The target is a DUF4180 domain-containing protein from Hyphomicrobiales.

Target sequence: MTQIVEIGKSRILRFSQDGAALRTPAEANDFISEAWSSEADFLAIPLERLGPDFLKLSSGVAGEVFQKFVNYGLGCAIIGDITQALEGSGALRDFVRETNKGRSIWFVADFAELDVRLGTSRFQSQQG

Starting minibinder: SESARILREVREELEAAGGKIDNEEELREFMKKLIEVQKAIGSSDEVYELYDEFLDAMLSKKKKPDFKKGSKVMLEIVDALEEILAQ

The two are predicted to dock like this:
């Protein structure tokens, strides 16, 4: 079940590990619609919800999904351990490193790391 | 079914408003109901694209919410979900 968590100035919609997979940019619309309906400005999506091609950069899925979230003013964190994926792809390592420097999209190992990042006001919320 | 009842309720409210709900909170409540229906009965590429149109009308950072278009697209979402339910 999803739940709303407030950290700093952000209202986070935290998705459970169980539920429909995020496999395509079109499927991101469900996540965005639920965020809008709940007045959330940030999505916490567990790694287990991602489709099998999400972290394959050649698929283009991650880039399109993240761009869509940003276009609608949403921040997003992918929650989980991606070490094995990073070991298999230099391109993914570069992408994650550059993405994590930003203010909207982060890859974090667990929700506690997200809590710390949002507590230091890294996300530039339009509701803030 | 409960899904059929929910879709009928949302359709009736949209029609009673003359096809335009200009209250953002009311549209949020309807969207929550439609999301519940989608989780129960499934979705389609058409529904995903209609959600995109809805979000563009209501959540675009470049313009104020377009309640007329958002309401119209919401009725189209109801139509698409009713088609899924009928299968």
């Amino acid at each position: 079940m999803t739940q709303i968590v407030e950290i700093g100035k952000s209202r986070i919609l935290r998705f459970s590990q169980d539920g429909a997979a995020l496999r395509t940019p079109a499927e991101a619309n469900d996540f965005i619609s639920e965020a809008w309906s709940s007045e959330a400005d940030f999505l916490a999506i567990p790694l287990e919800r991602l489709g099998p091609d999400f972290l394959k950069l050649s698929s283009g899925v991650a880039g399109e999904v993240f761009q869509k979230f940003v276009n609608y003013g949403l921040g997003c964190a992918i929650i989980g351990d991606i070490t094995q994926a990073l070991e298999g792809s230099g391109a993914l390592r570069d992408f994650v490193r550059e993405t994590n420097k930003g203010r909207s999209i982060w890859f974090v190992a667990d929700f506690a790391e997200l809590d710390v990042r949002l507590g230091t006001s890294r996300f530039q919320s339009q509701q803030g | 079914s409960e899904s059929a009842r929910i879709l009928r309720e949302v359709r009736e409210e949209l029609e009673a408003a003359g096809g335009k709900i200009d209250n953002e909170e009311e549209l949020r409540e309807f969207m929550k109901k439609l999301i519940e229906v989608q989780k129960a009965i499934g979705s389609s590429d058409e529904v995903y694209e209609l959600y995109d149109e809805f979000l563009d009308a209501m959540l675009s950072k470049k313009k104020k919410p377009d309640f007329k278009k958002g309401s119209k697209v919401m009725l189209e979402i109801v139509d698409a979900l009713e088609e899924i339910l009928a299968q």

All structures and binding effects described here were computed, and none was measured.

The first variant made the change K32Q in the binder's second helix. The starting design had no reliable placement on the target, so K32 had no known partner. The change was predicted to destabilize the complex. The placement stayed uncertain, leaving no contacts to explain why.

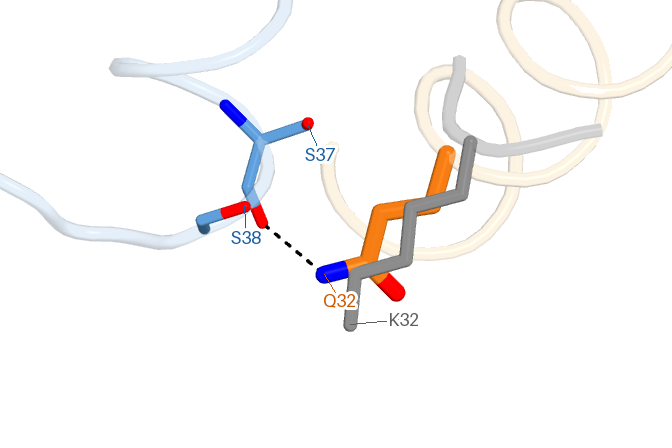
Binder change K32Q near target S37 and S38, with the old side chain gray, the new one orange and target residues blue. Here and below, any dashes link polar atoms that lie close in one sampled model; the text counts only contacts that most of the models share.

R28T in the second helix was paired with D52I in the third, again with no established contacts to lose. The predicted effect was negative. Removing these charges did not settle the binder, and neither change could be blamed alone.

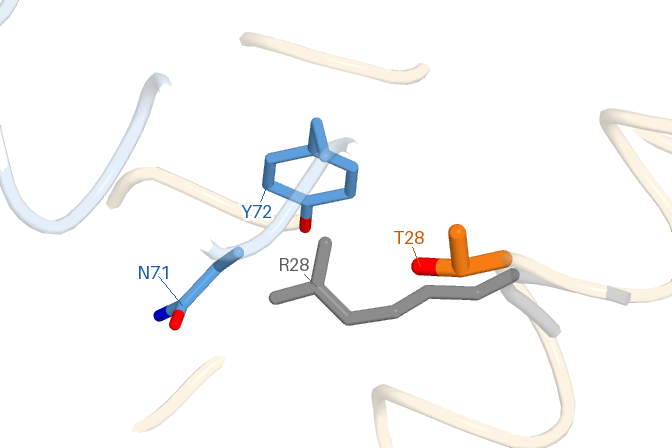
R28T near target N71 and Y72, with the old binder laid onto the new pose.

Still on the starting design, L55M and L59F in the third helix were combined with K61P in the following loop. Together they were predicted to destabilize the complex, and no dependable interface emerged.

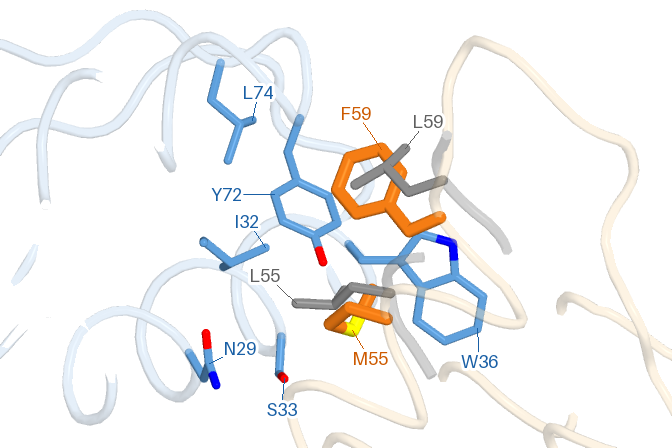
L55M and L59F with target N29, I32, S33, W36, Y72 and L74.

D52P and K61R revisited the same helix and loop. Their predicted effect was negative, and the binder still had no clear seat. Proline often disrupts a helix, though that was only a possible cause here.

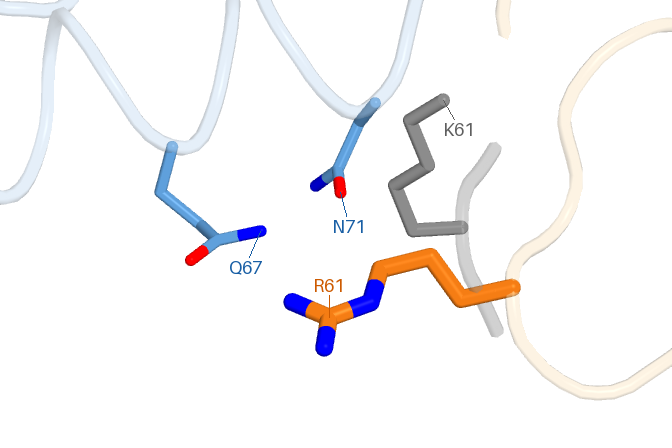
K61R near target Q67 and N71, with the old binder overlaid on the new pose.

Next came I35V in the second helix and L59M in the third, both replacing hydrophobic residues whose partners were unknown. The pair was predicted to stabilize the complex and became the best design so far. The binder now had a definite placement, with V35 against target E34 and M59 among target I32, W36, Y72 and L74. Flexible methionine plausibly suited that hydrophobic patch, although neither change was tested alone.

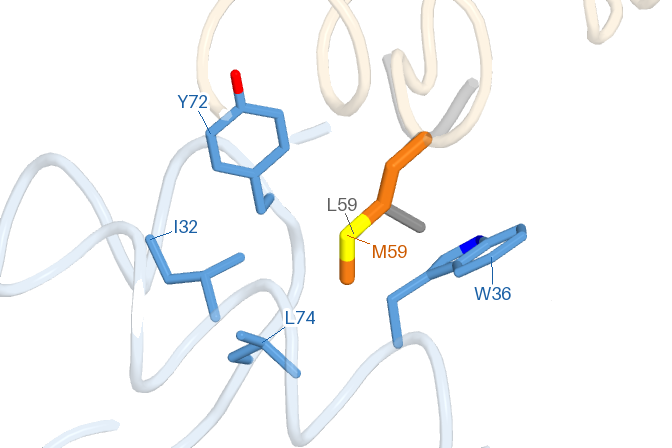
L59M with target I32, W36, Y72 and L74.

On this new background, K32T replaced a lysine that rested against target S37. The predicted effect was negative, and the placement became uncertain again. Threonine is shorter and less suited to helices, and either property might have mattered.

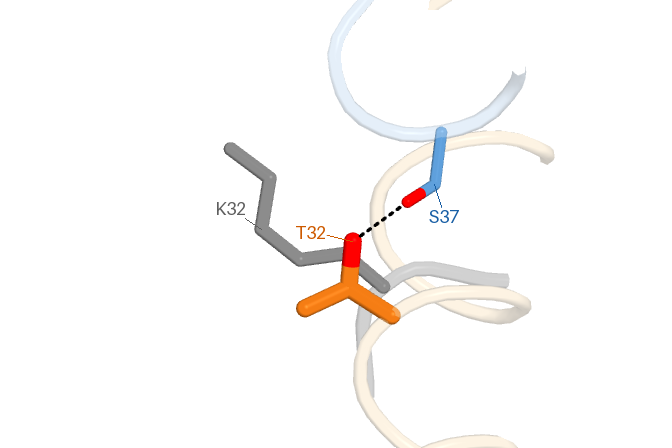
K32T beside target S37.

R28P changed an arginine that hydrogen-bonded to the backbone of target W36 and lay against W36, S37 and E39. It was predicted to destabilize the complex severely. No reliable interface remained, probably because proline cannot donate that hydrogen bond and may also have distorted the helix.

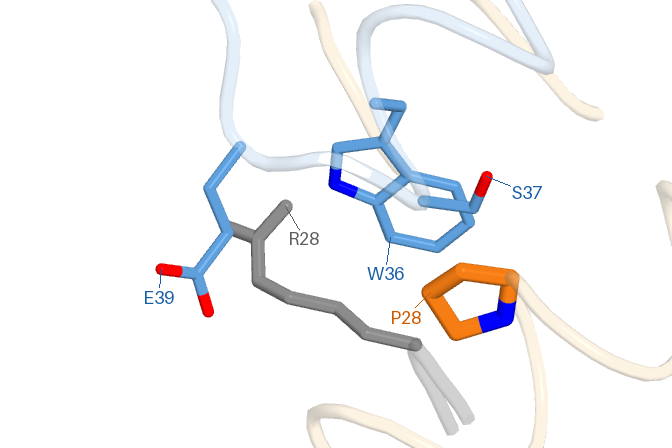
R28P with target W36, S37 and E39.

Another variant combined M31K, K32A and L55I. Binder M31 had touched target W36 and S37, K32 had touched S37, and L55 had met I32 and Y72. The predicted effect was strongly negative, with no clear docking position. A charge beside target W36 or a β-branched side chain at binder position 55 could have spoiled the packing, but the causes were inseparable.

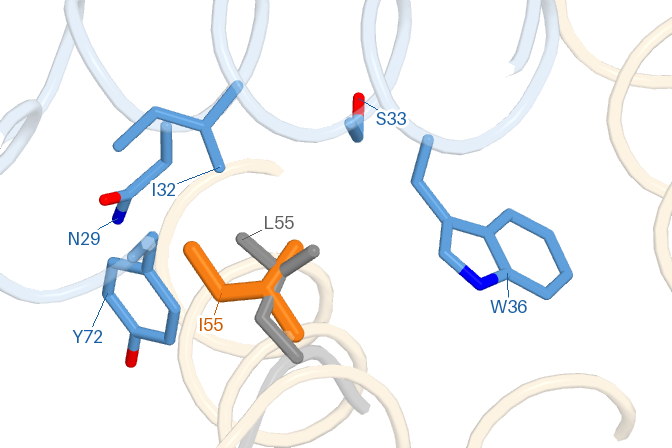
L55I with target N29, I32, S33, W36 and Y72.

L27S, Y51F and F54W were tried together. Binder L27 had only grazed target W36, F54 had leaned on it, and Y51 had covered target N29, D30 and S33. The variant was predicted to destabilize the complex greatly, and it lost its defined placement. Crowding of target W36 by the larger tryptophan was one possibility among several.

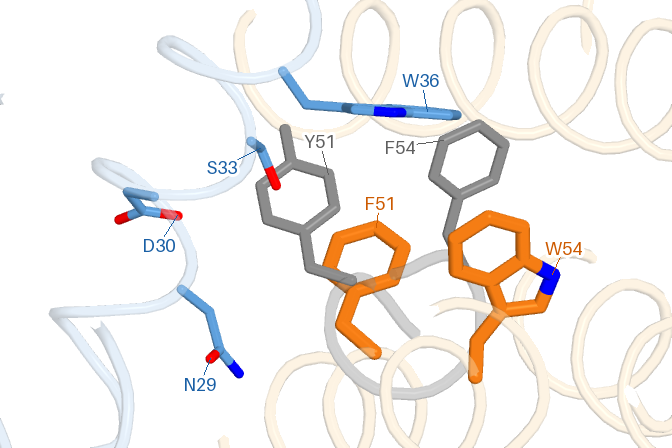
Y51F and F54W with target N29, D30, S33 and W36.

K32N returned to the lysine beside target S37. Its predicted effect was negative. The binder stayed docked, but asparagine only brushed target S37 and S38. Since glutamine and threonine had also fared worse, lysine's reach or charge seemed useful here.

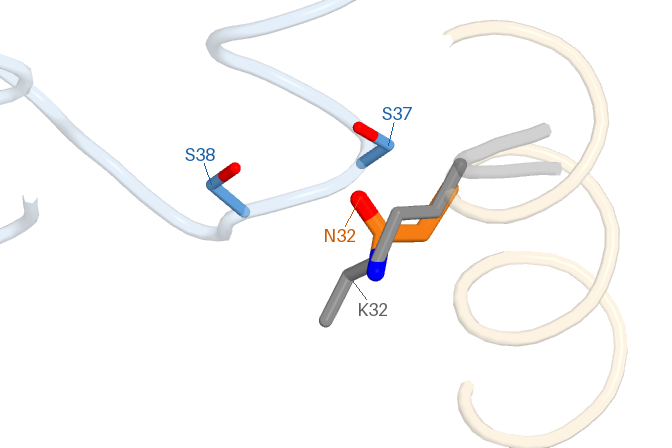
K32N beside target S37 and S38.

F54Q and K61D replaced the phenylalanine against target W36 and the loop lysine against target Q127. A large destabilization was predicted, and the binder could no longer be placed with confidence. Losing aromatic packing was a plausible cause, though the charge reversal may have contributed.

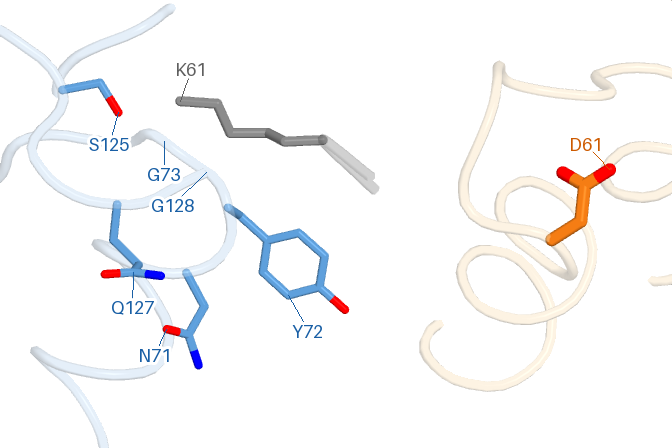
K61D near target N71, Y72, G73 and Q127, with the variant laid onto the earlier design's pose.

E24K, M31F and L55F spanned the second and third helices. Binder E24 had skimmed target W36, M31 had contacted W36 and S37, and L55 had sat against I32 and Y72. The predicted effect was strongly positive, making this the best design so far.

K24 now rested on target W36, F31 on S33 and W36, and F55 on N29, I32, S33 and Y72. Elsewhere, binder R28 gained a salt bridge to target E39, and binder Y48 gained packing against target N29 and a hydrogen bond to D30. In exchange, binder V35 left target E34, and binder Q38 and Y51 let go of target D30. The broad aromatic rings probably covered the target helix more fully, but the credit belonged to the changes as a group.

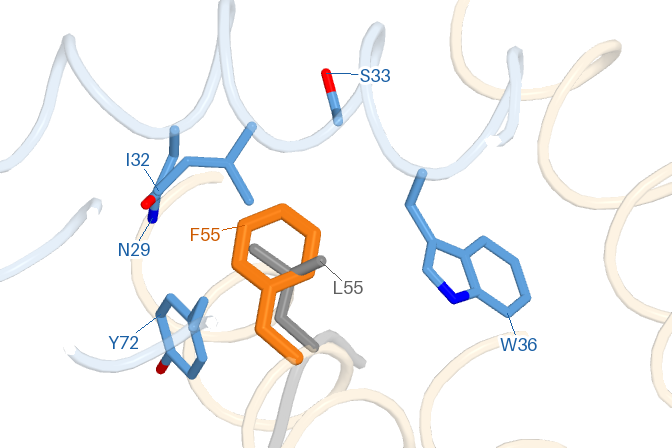
L55F with target N29, I32, S33, W36 and Y72.

F31R then replaced the new phenylalanine lying on target S33 and W36. This single change was predicted to destabilize the complex sharply, and no dependable placement survived. Like the earlier variant containing M31K, it suggested that this site preferred a hydrophobic side chain to a positive charge.

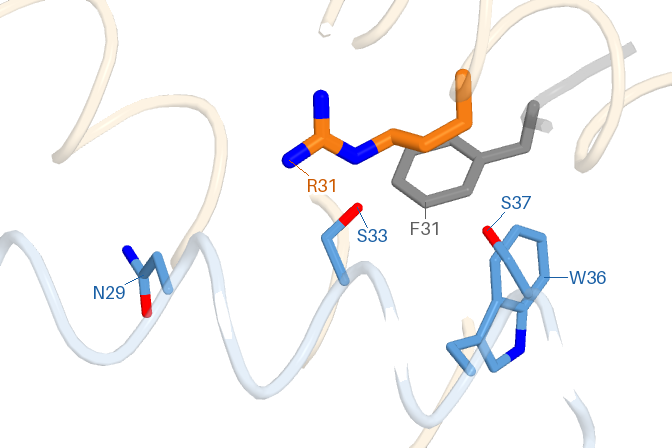
F31R with target N29, S33, W36 and S37.

Y51L changed a third-helix tyrosine that by now touched target N29 and S33. It was predicted to stabilize the complex and was carried into the best design so far. Leucine kept only the N29 contact, while binder Q38 recovered its hydrogen bond to target D30. The smaller side chain may have left room for that bond to form.

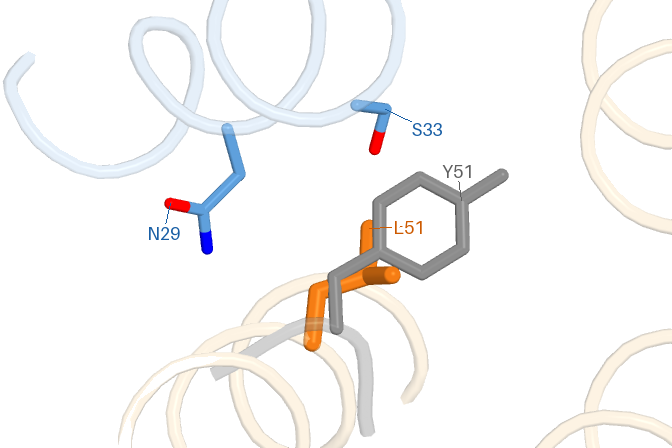
Y51L beside target N29 and S33.

K61A shortened the loop lysine, which now hydrogen-bonded to the backbone of target V70 and touched N71, G73 and Q126. The predicted effect was about neutral, and the change was not kept. A61 made a backbone-to-backbone hydrogen bond with target N71, binder D56 settled against target Y72, and binder E25 came close to the like-charged target E39. Gains and losses apparently canceled.

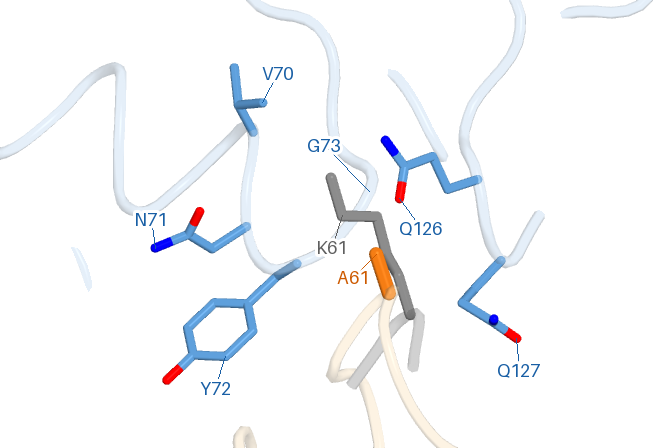
K61A with target V70, N71, Y72, G73, Q126 and Q127.

E25K, F31M and Y48Q came as a set. Binder E25 had no steady partner, F31 lay on target S33 and W36, and Y48 spread across target A26, E27, N29 and D30, with hydrogen bonds to N29 and D30. The predicted effect was strongly negative.

Q48 kept the hydrogen bonds but packed only against target A26, M31 met target W36 and S37, and K25 found no lasting contact. Binder K24 and L27 gained packing on target W36, as did V35 on target S33, while binder R28 lost target S37. Giving up the aromatic surfaces likely outweighed the gains, though no change was isolated.

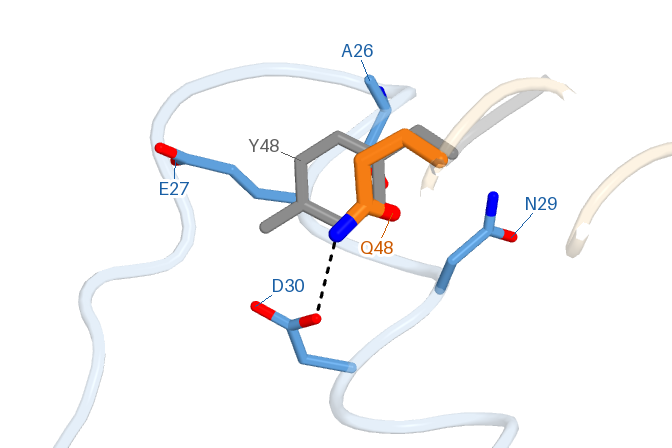
Y48Q with target A26, E27, N29 and D30.

The best design overall was the Y51L variant, which also carried E24K, M31F, I35V, L55F and L59M. It had a confidently modelled interface and was predicted to form a far more stable complex than the starting design.

Final sequence: SESARILREVREELEAAGGKIDNKEELREFFKKLVEVQKAIGSSDEVYELLDEFFDAMMSKKKKPDFKKGSKVMLEIVDALEEILAQ

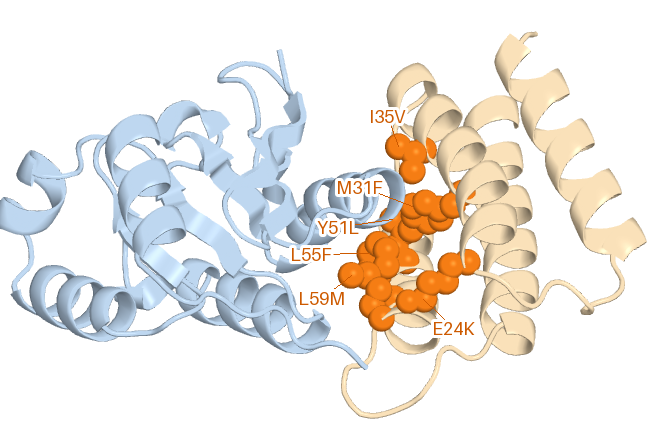
The whole final complex, with the target pale blue, the binder pale orange and side chains that differ from the start as orange spheres.

For this target, the predictions favored hydrophobic cover over target I32, S33, W36, Y72 and L74, supplied by the binder's second and third helices. That meant phenylalanine at binder positions 31, 54 and 55 and methionine at 58 and 59. Near target N29, they favored a broad tyrosine at binder position 48 and leucine over tyrosine at 51. Of these positions, only 31 and 51 were tested singly, so the rest relied on grouped changes or modelled contacts.

Around that core, the preferred model used polar side chains. Binder R28 bonded to the backbone of target W36, K32 lay against target S37, Q38 bonded to target D30, and K39 formed a salt bridge with target E34. Binder D52 engaged target N29 and K68, and D56 bonded to target Y72. The binder's loop position 61 tolerated alanine despite the lysine's contacts. The predictions argued against a positive charge at binder position 31, shorter neutral residues at 32 and proline within the contacting helices, and more tentatively against trading the rings at 48 and 54 for glutamine.